The target is RlpA from Leadbetterella byssophila, a probable endolytic peptidoglycan transglycosylase. Its site combines a strand, a neighbouring loop and a helical surface rich in aromatic side chains, and the binder is a three-helix miniprotein of 65 residues.

Target sequence: MPNNALICSMKYLNRKITLVVSILLMTHLSIYAQKVDIGHSFKGLASYYHSKFLGRKTASGEIFSRGMYTCAHRSLPFGTLIEVENTKTGRWVIVRVNDRGPYSKNRVIDLSIDAAKHLGFLEKGVAHITAKVVGFENNLELLRDGFALEFYNCFLGLEKNPLKIPYLPIETSHVSLGI

Starting binder: DIEDKEIMKALGELILKYIKDGNYDEYRKKADEIIESVKDPDKRDRFARLFLIMLTLEVNKKFKQ

Here is the predicted structure of the unmutated complex.
Amino acid sequence: MPNNALICSMKYLNRKITLVVSILLMTHLSIYAQKVDIGHSFKGLASYYHSKFLGRKTASGEIFSRGMYTCAHRSLPFGTLIEVENTKTGRWVIVRVNDRGPYSKNRVIDLSIDAAKHLGFLEKGVAHITAKVVGFENNLELLRDGFALEFYNCFLGLEKNPLKIPYLPIETSHVSLGI
Amino acid sequence: DIEDKEIMKALGELILKYIKDGNYDEYRKKADEIIESVKDPDKRDRFARLFLIMLTLEVNKKFKQ
């Protein structure tokens, strides 16, 4: 009679190899697809969510809240990072796709309240924008730049010790150089 | 660069406060003031981009929980 422990070990190993290969393949395909989409651009009219939508679920299942830098887009994958510029003010933000729409023919993107506030069009309610896909939330390619990696590593250090070093006022940060 | 690391630290602390507190406008305004104090326009744009990317990613972690 063959070794049942050997047969189980071979089945276990084959399952792990299959799982690892599947994970590697899915990761590779995901990274490749994201690179193909980077640099995609569009322009048009933007609006923003009315405050009555606070507390409602977006199409991705997230709860719409103040503080978010998010947007609705008809088709871009959830987690897509878009650089949006208000062409009149020259202000820009980066937003993450977490919702679907707008479905009107006139608008190309709807923004969170805080994104629209930063872009400077809350009072007008609409703005002409340019937009460019710059990355995806599940892809760290944006941090391959040494400057970006240094910032990320600095942030990780703060996260581990959030109250260790008091925040200094902006006026004194210039004076602290050279120490 | 020592000045760059001080700016990174200040912006990182503002991201943490933004996530923790409900004073979104205050912390966003403070971040803008720090970024606008950077005299080199290319470096200023890099800080602005990285701050917004990091803020968006970290806020996403908060609201997915």

Initially, the binder's first helix lies along target Phe147, Phe151 and Phe155, and its second reaches Arg66 and His118. The third runs across the same aromatic surface and the strand bearing Trp92 and Ile94. All structures and effects described here are model predictions, untested by experiment. Each variant is made from, and compared with, the best design so far.

For binding to the target, Y24L is predicted to be detrimental. Binder Tyr24, in the second helix, rests against Arg66 and Gly67 of the target loop. With leucine there, the binder cannot be placed with confidence, so no new contacts can be described. The starting design is retained.

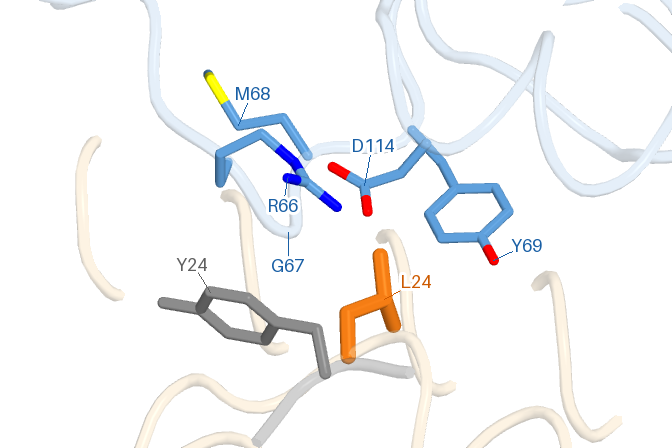
Y24L near target Arg66, Gly67 and Tyr69, overlaid on the earlier binding geometry, with the old side chain gray, the new one orange and target residues blue. The close-ups each come from a single predicted structure, whose polar contacts are dashed; the text goes by what most predictions agree on, which may be fewer bonds.

Y24V is a predicted regression from the starting design. Valine is shorter still and branches close to the backbone, and again no reliable complex emerges. Neither aliphatic residue appears to replace what tyrosine offers the loop.

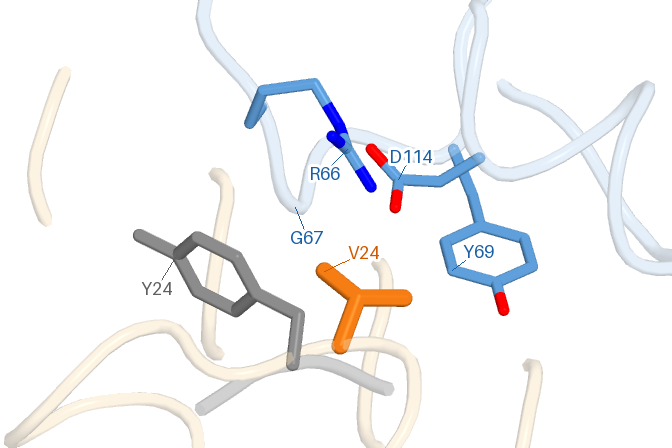
Y24V, overlaid on the earlier binding geometry, near target Arg66, Gly67 and Tyr69.

The modelled grip of the K17R variant neither tightens nor loosens. Lysine and arginine at this first-helix position both only graze target Tyr167, so exchanging one long cation for another changes little. Lysine stays.

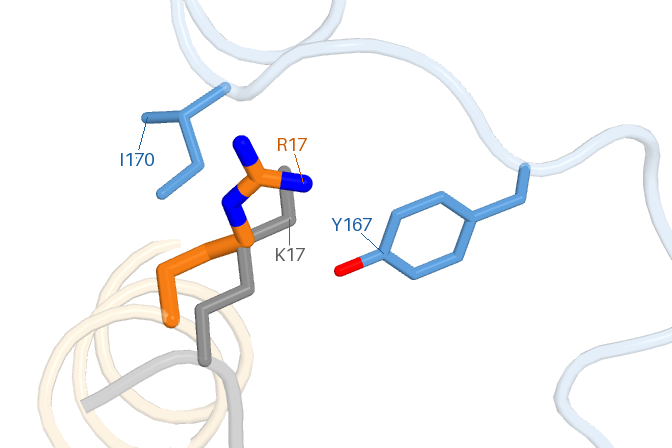
K17R beside target Tyr167 and Ile170.

D25A is expected to harm binding. Binder Asp25, in the second helix, forms salt bridges with target Arg66 and Lys117, although it also lies near the like charge of Asp114. Alanine removes attraction and repulsion together, and the binder's placement becomes uncertain. The salt bridges probably outweigh the repulsion in this arrangement, and aspartate is kept.

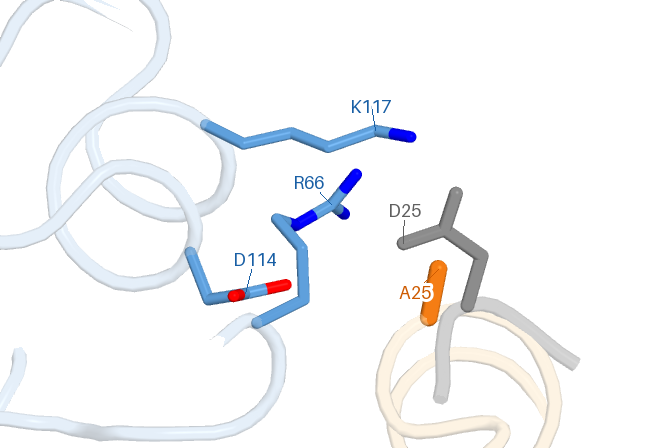
D25A, overlaid on the earlier binding geometry, with target Arg66, Asp114 and Lys117.

M54F is a predicted improvement and becomes the best design so far. Binder Met54, in the third helix, contacts target Tyr152 and Phe155, whereas phenylalanine lies against Phe151 and Tyr152. A rigid ring plausibly fits among these aromatics better than a flexible chain does.

The whole binder also shifts, so the gain need not be purely local. Its Tyr18 leaves target Gly67, its Tyr24 trades Arg66 for Tyr69, and its Arg28 gains a hydrogen bond to the backbone of Trp92.

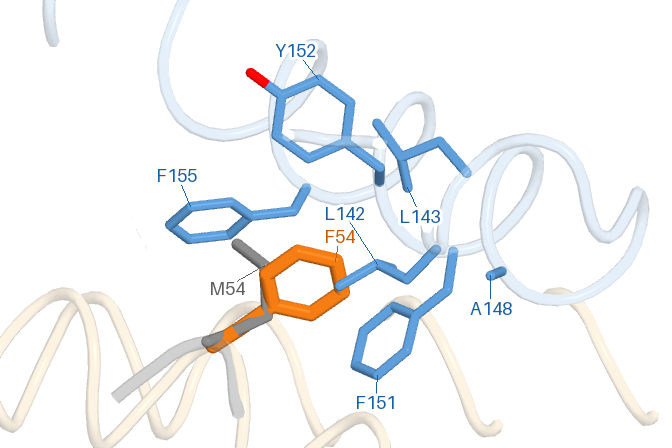
M54F among target Phe151, Tyr152 and Phe155.

With R28I, the computed grip loosens sharply. From the second helix, binder Arg28 hydrogen-bonds to target His118 and the Trp92 backbone. Isoleucine still touches His118, but its hydrocarbon side chain can make neither bond, which probably accounts for the loss. The binder shifts, and a salt bridge regained between its Asp25 and target Lys117 does not compensate. Arginine stays.

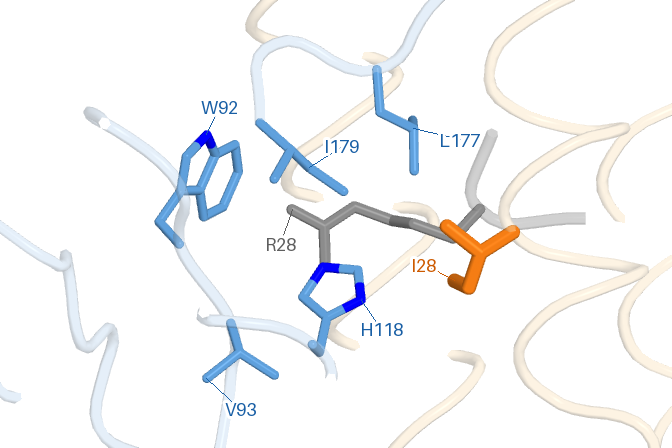
R28I next to target Trp92 and His118.

For binding, G12S is predicted to be beneficial. Binder Gly12, in the first helix, only skims target Phe151, Phe155 and Leu158. Serine settles against Phe155 and hydrogen-bonds to its backbone, suggesting room for a small polar group. Elsewhere, binder Phe47 gains contact with target Phe151, and binder Glu58 with Phe155. Serine is carried forward alongside Phe54.

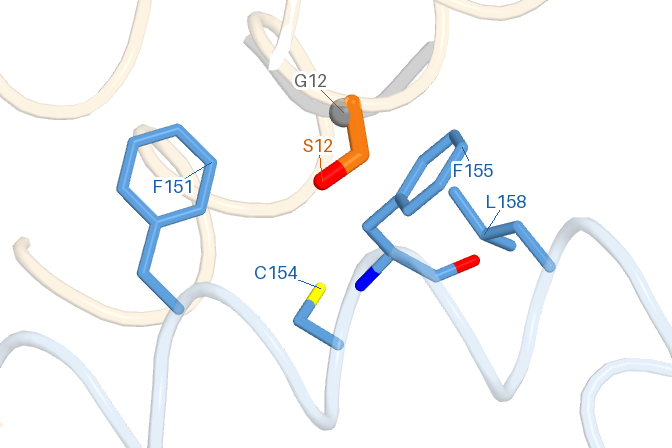
G12S facing target Phe151, Phe155 and Leu158.

T56W is predicted to fall far below the best design so far. Binder Thr56, in the third helix, sits against target Ile94 and hydrogen-bonds to its backbone. The tryptophan variant yields no dependable binding geometry. A bulky indole probably cannot fit so close to the strand, and it also removes the threonine hydroxyl. The substitution is dropped.

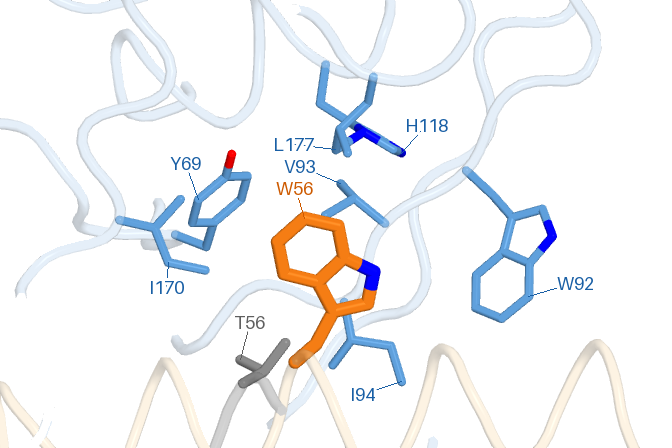
T56W beside target Trp92, Val93 and Ile94.

R28I, now made in the design carrying Ser12, loosens the modelled grip. Isoleucine again keeps contact with target His118 while giving up the hydrogen bonds to that residue and the Trp92 backbone. Binder Leu57 picks up target Leu140, but arginine remains preferred. A loss in both backgrounds supports the value of its polar tip.

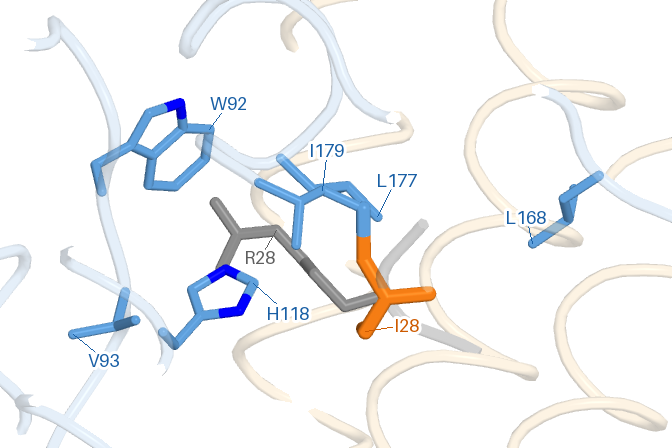
R28I in the Ser12 design, with target Trp92 and His118.

Y24L, revisited in the current design, is predicted to be strongly detrimental and is discarded. Binder Tyr24 now lies against target Tyr69 and His118, and leucine reaches both. The visible loss is elsewhere, in the hydrogen bond from binder Asn60 to target Arg96. Touching the same neighbours is apparently not enough at position 24.

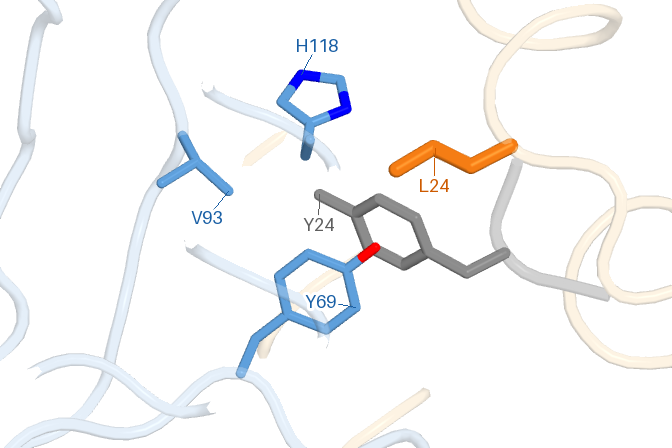
Y24L beside target Tyr69 and His118.

M8I leaves the design about level in predicted binding. Binder Met8, in the first helix, contacts target Phe147, Glu150, Phe151 and Cys154, and the shorter isoleucine gives up Cys154. Gains and losses elsewhere may cancel: binder Leu57 reaches target Leu81, for example, while binder Ile53 leaves Leu142. Methionine remains in place.

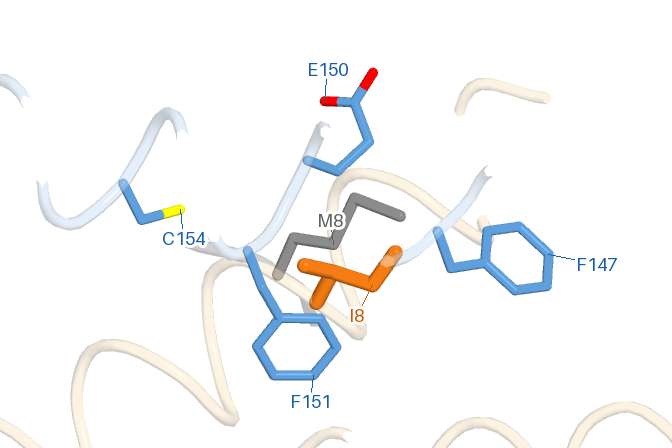
M8I with target Phe147, Glu150, Phe151 and Cys154.

The computed grip of the Y24F variant loosens greatly. Phenylalanine keeps the ring and the contacts with target Tyr69 and His118, and lacks only the hydroxyl of binder Tyr24. This implicates a group that leucine and valine also lack. No hydrogen bond to it is evident, however, so the contacts leave the loss unexplained. Tyrosine is retained.

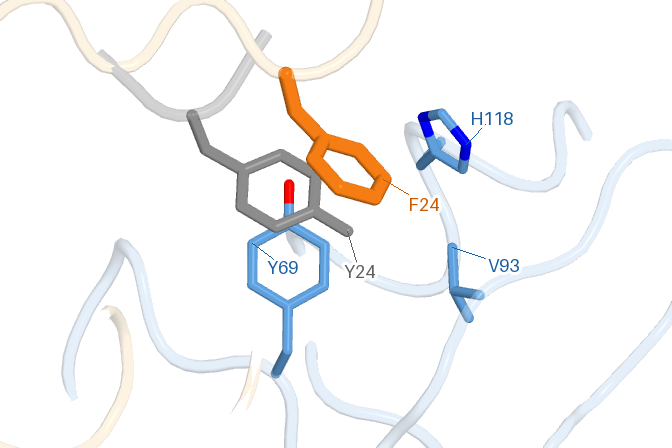
Y24F against target Tyr69 and His118.

For binding, E13M is expected to be neutral. Binder Glu13, in the first helix, by now only brushes target Leu158, and methionine does no more. Added hydrophobicity seems to offer little where it finds so little surface to cover. Binder Leu57 gains contact with target Leu81, but the variant is not adopted.

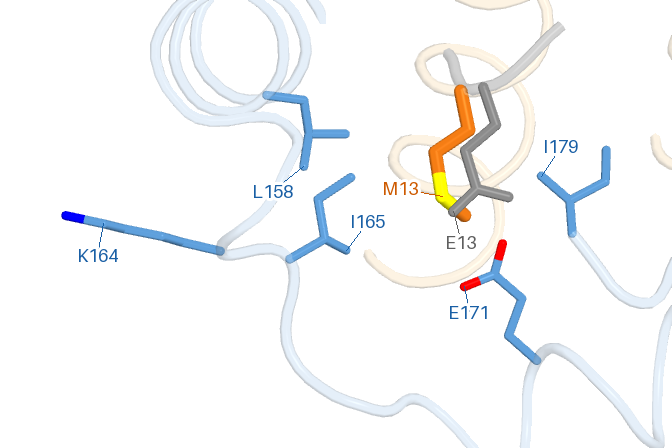
E13M near target Leu158.

I53T is a large predicted regression. Binder Ile53, in the third helix, nestles among target Ile94, Val134 and Leu142. Threonine makes only glancing contact with Leu81, Ile94 and Leu142. It is both smaller and more polar, and either property could be costly in this hydrophobic recess.

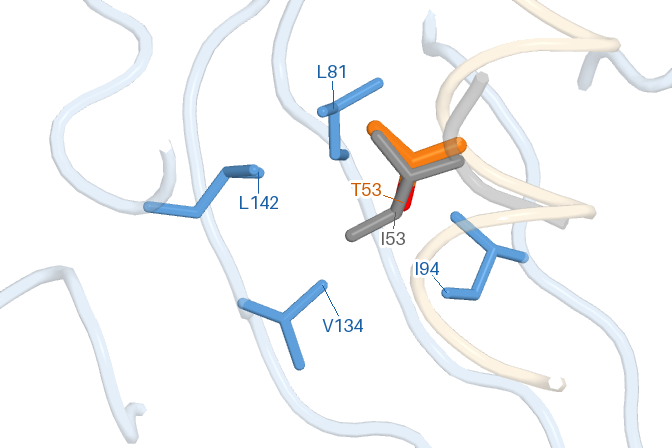
I53T among target Leu81, Ile94, Val134 and Leu142.

I53V also loosens the modelled grip, though less severely. Valine is nonpolar but one carbon shorter than isoleucine, and it only grazes the same target recess. Since valine and threonine are similar in shape, the pair suggests that lost volume carries one penalty and added polarity another. The binder keeps Ile53.

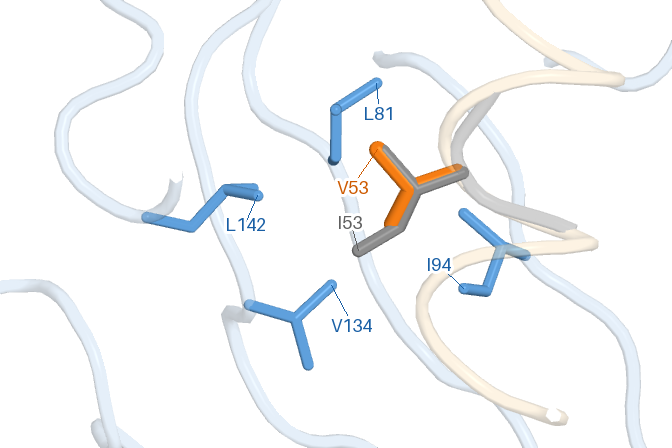
I53V among target Leu81, Ile94, Val134 and Leu142.

K61E is predicted to be detrimental to binding. Binder Lys61, late in the third helix, has no persistent target partner, and glutamate approaches target Lys164 only marginally. Binder Leu57 also gains contact with target Leu140. These contacts do not explain the decline, although the charge reversal may be unwelcome near an acidic part of the target. Lysine stays.

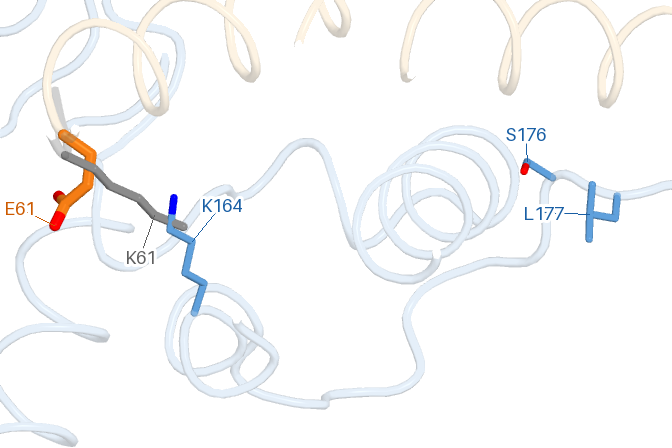
K61E near target Lys164.

R46K brings no appreciable predicted change from the best design so far. Binder Arg46, in the third helix, forms a salt bridge with target Asp145 and leans on Phe147. Lysine keeps the Phe147 contact without the bridge, while binder Leu57 reaches target Leu140. This ion pair thus appears dispensable, though arginine is left in place.

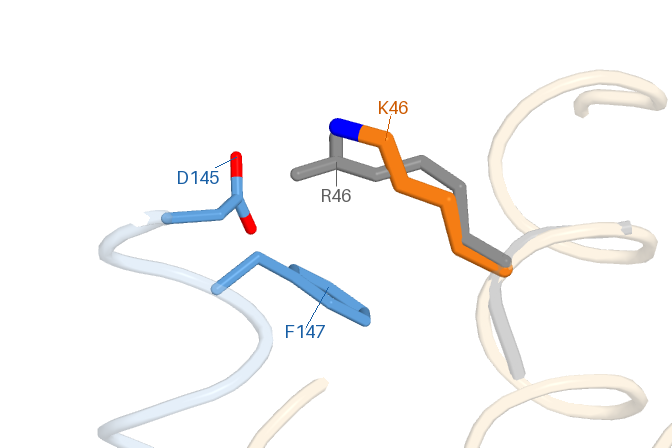
R46K beside target Asp145 and Phe147.

The computed grip of the M8N variant tightens, and the substitution is kept. Asparagine retains methionine's contacts with target Phe151 and Cys154 but withdraws from Phe147 and Glu150. Binder Ile15 gains target Phe151 and binder Leu57 gains Leu81, while binder Lys5, Phe47 and Phe54 lose contacts with Glu150, Phe151 and Leu143, respectively. No new hydrogen bond accounts for the benefit. The small amide may let the helices settle differently, in a way isoleucine does not, but this is conjecture.

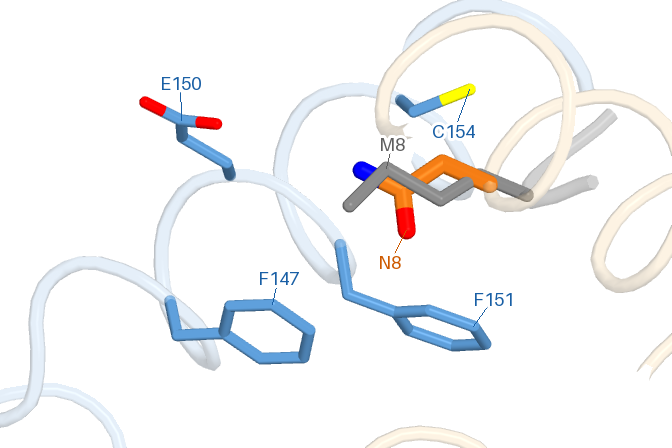
M8N with target Phe147, Glu150, Phe151 and Cys154.

The best design overall is M8N+G12S+M54F. It is predicted to bind far better than the starting design, with a confidently modelled interface.

Final binder: DIEDKEINKALSELILKYIKDGNYDEYRKKADEIIESVKDPDKRDRFARLFLIFLTLEVNKKFKQ

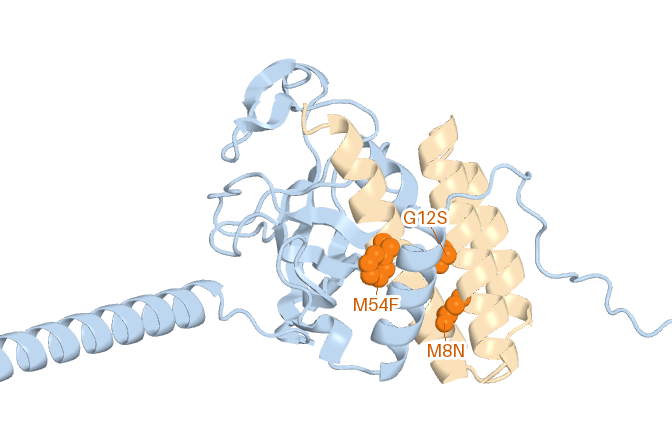
The final complex, with the target pale blue, the binder pale orange and the side chains that differ from the start shown as orange spheres.

The predictions favor a binder that fits both the target's aromatic helical surface and the hydrophobic recess beside its strand. At binder position 54 they prefer phenylalanine to methionine, against target Phe151 and Tyr152. At position 53 they prefer isoleucine, filling the space among target Ile94, Val134 and Leu142. Along the first helix, small polar side chains do well, with serine at 12 facing target Phe155 and asparagine at 8 facing Phe151 and Cys154.

Around these contacts, the models favor binder Arg28 and Thr56, which hydrogen-bond to the target backbone at Trp92 and Ile94, and a complete tyrosine at 24, beside target Tyr69 and His118. Binder Asp25 matters in the starting arrangement, although its salt bridges are absent from the final one. The substitutions tried at 13, 17 and 46 make little predicted difference. The changes to avoid, on this computed evidence, are shrinking Ile53 or making it polar, crowding position 56, replacing Arg28 with a hydrophobe, stripping Tyr24 of its ring or hydroxyl, and reversing the charge at 61.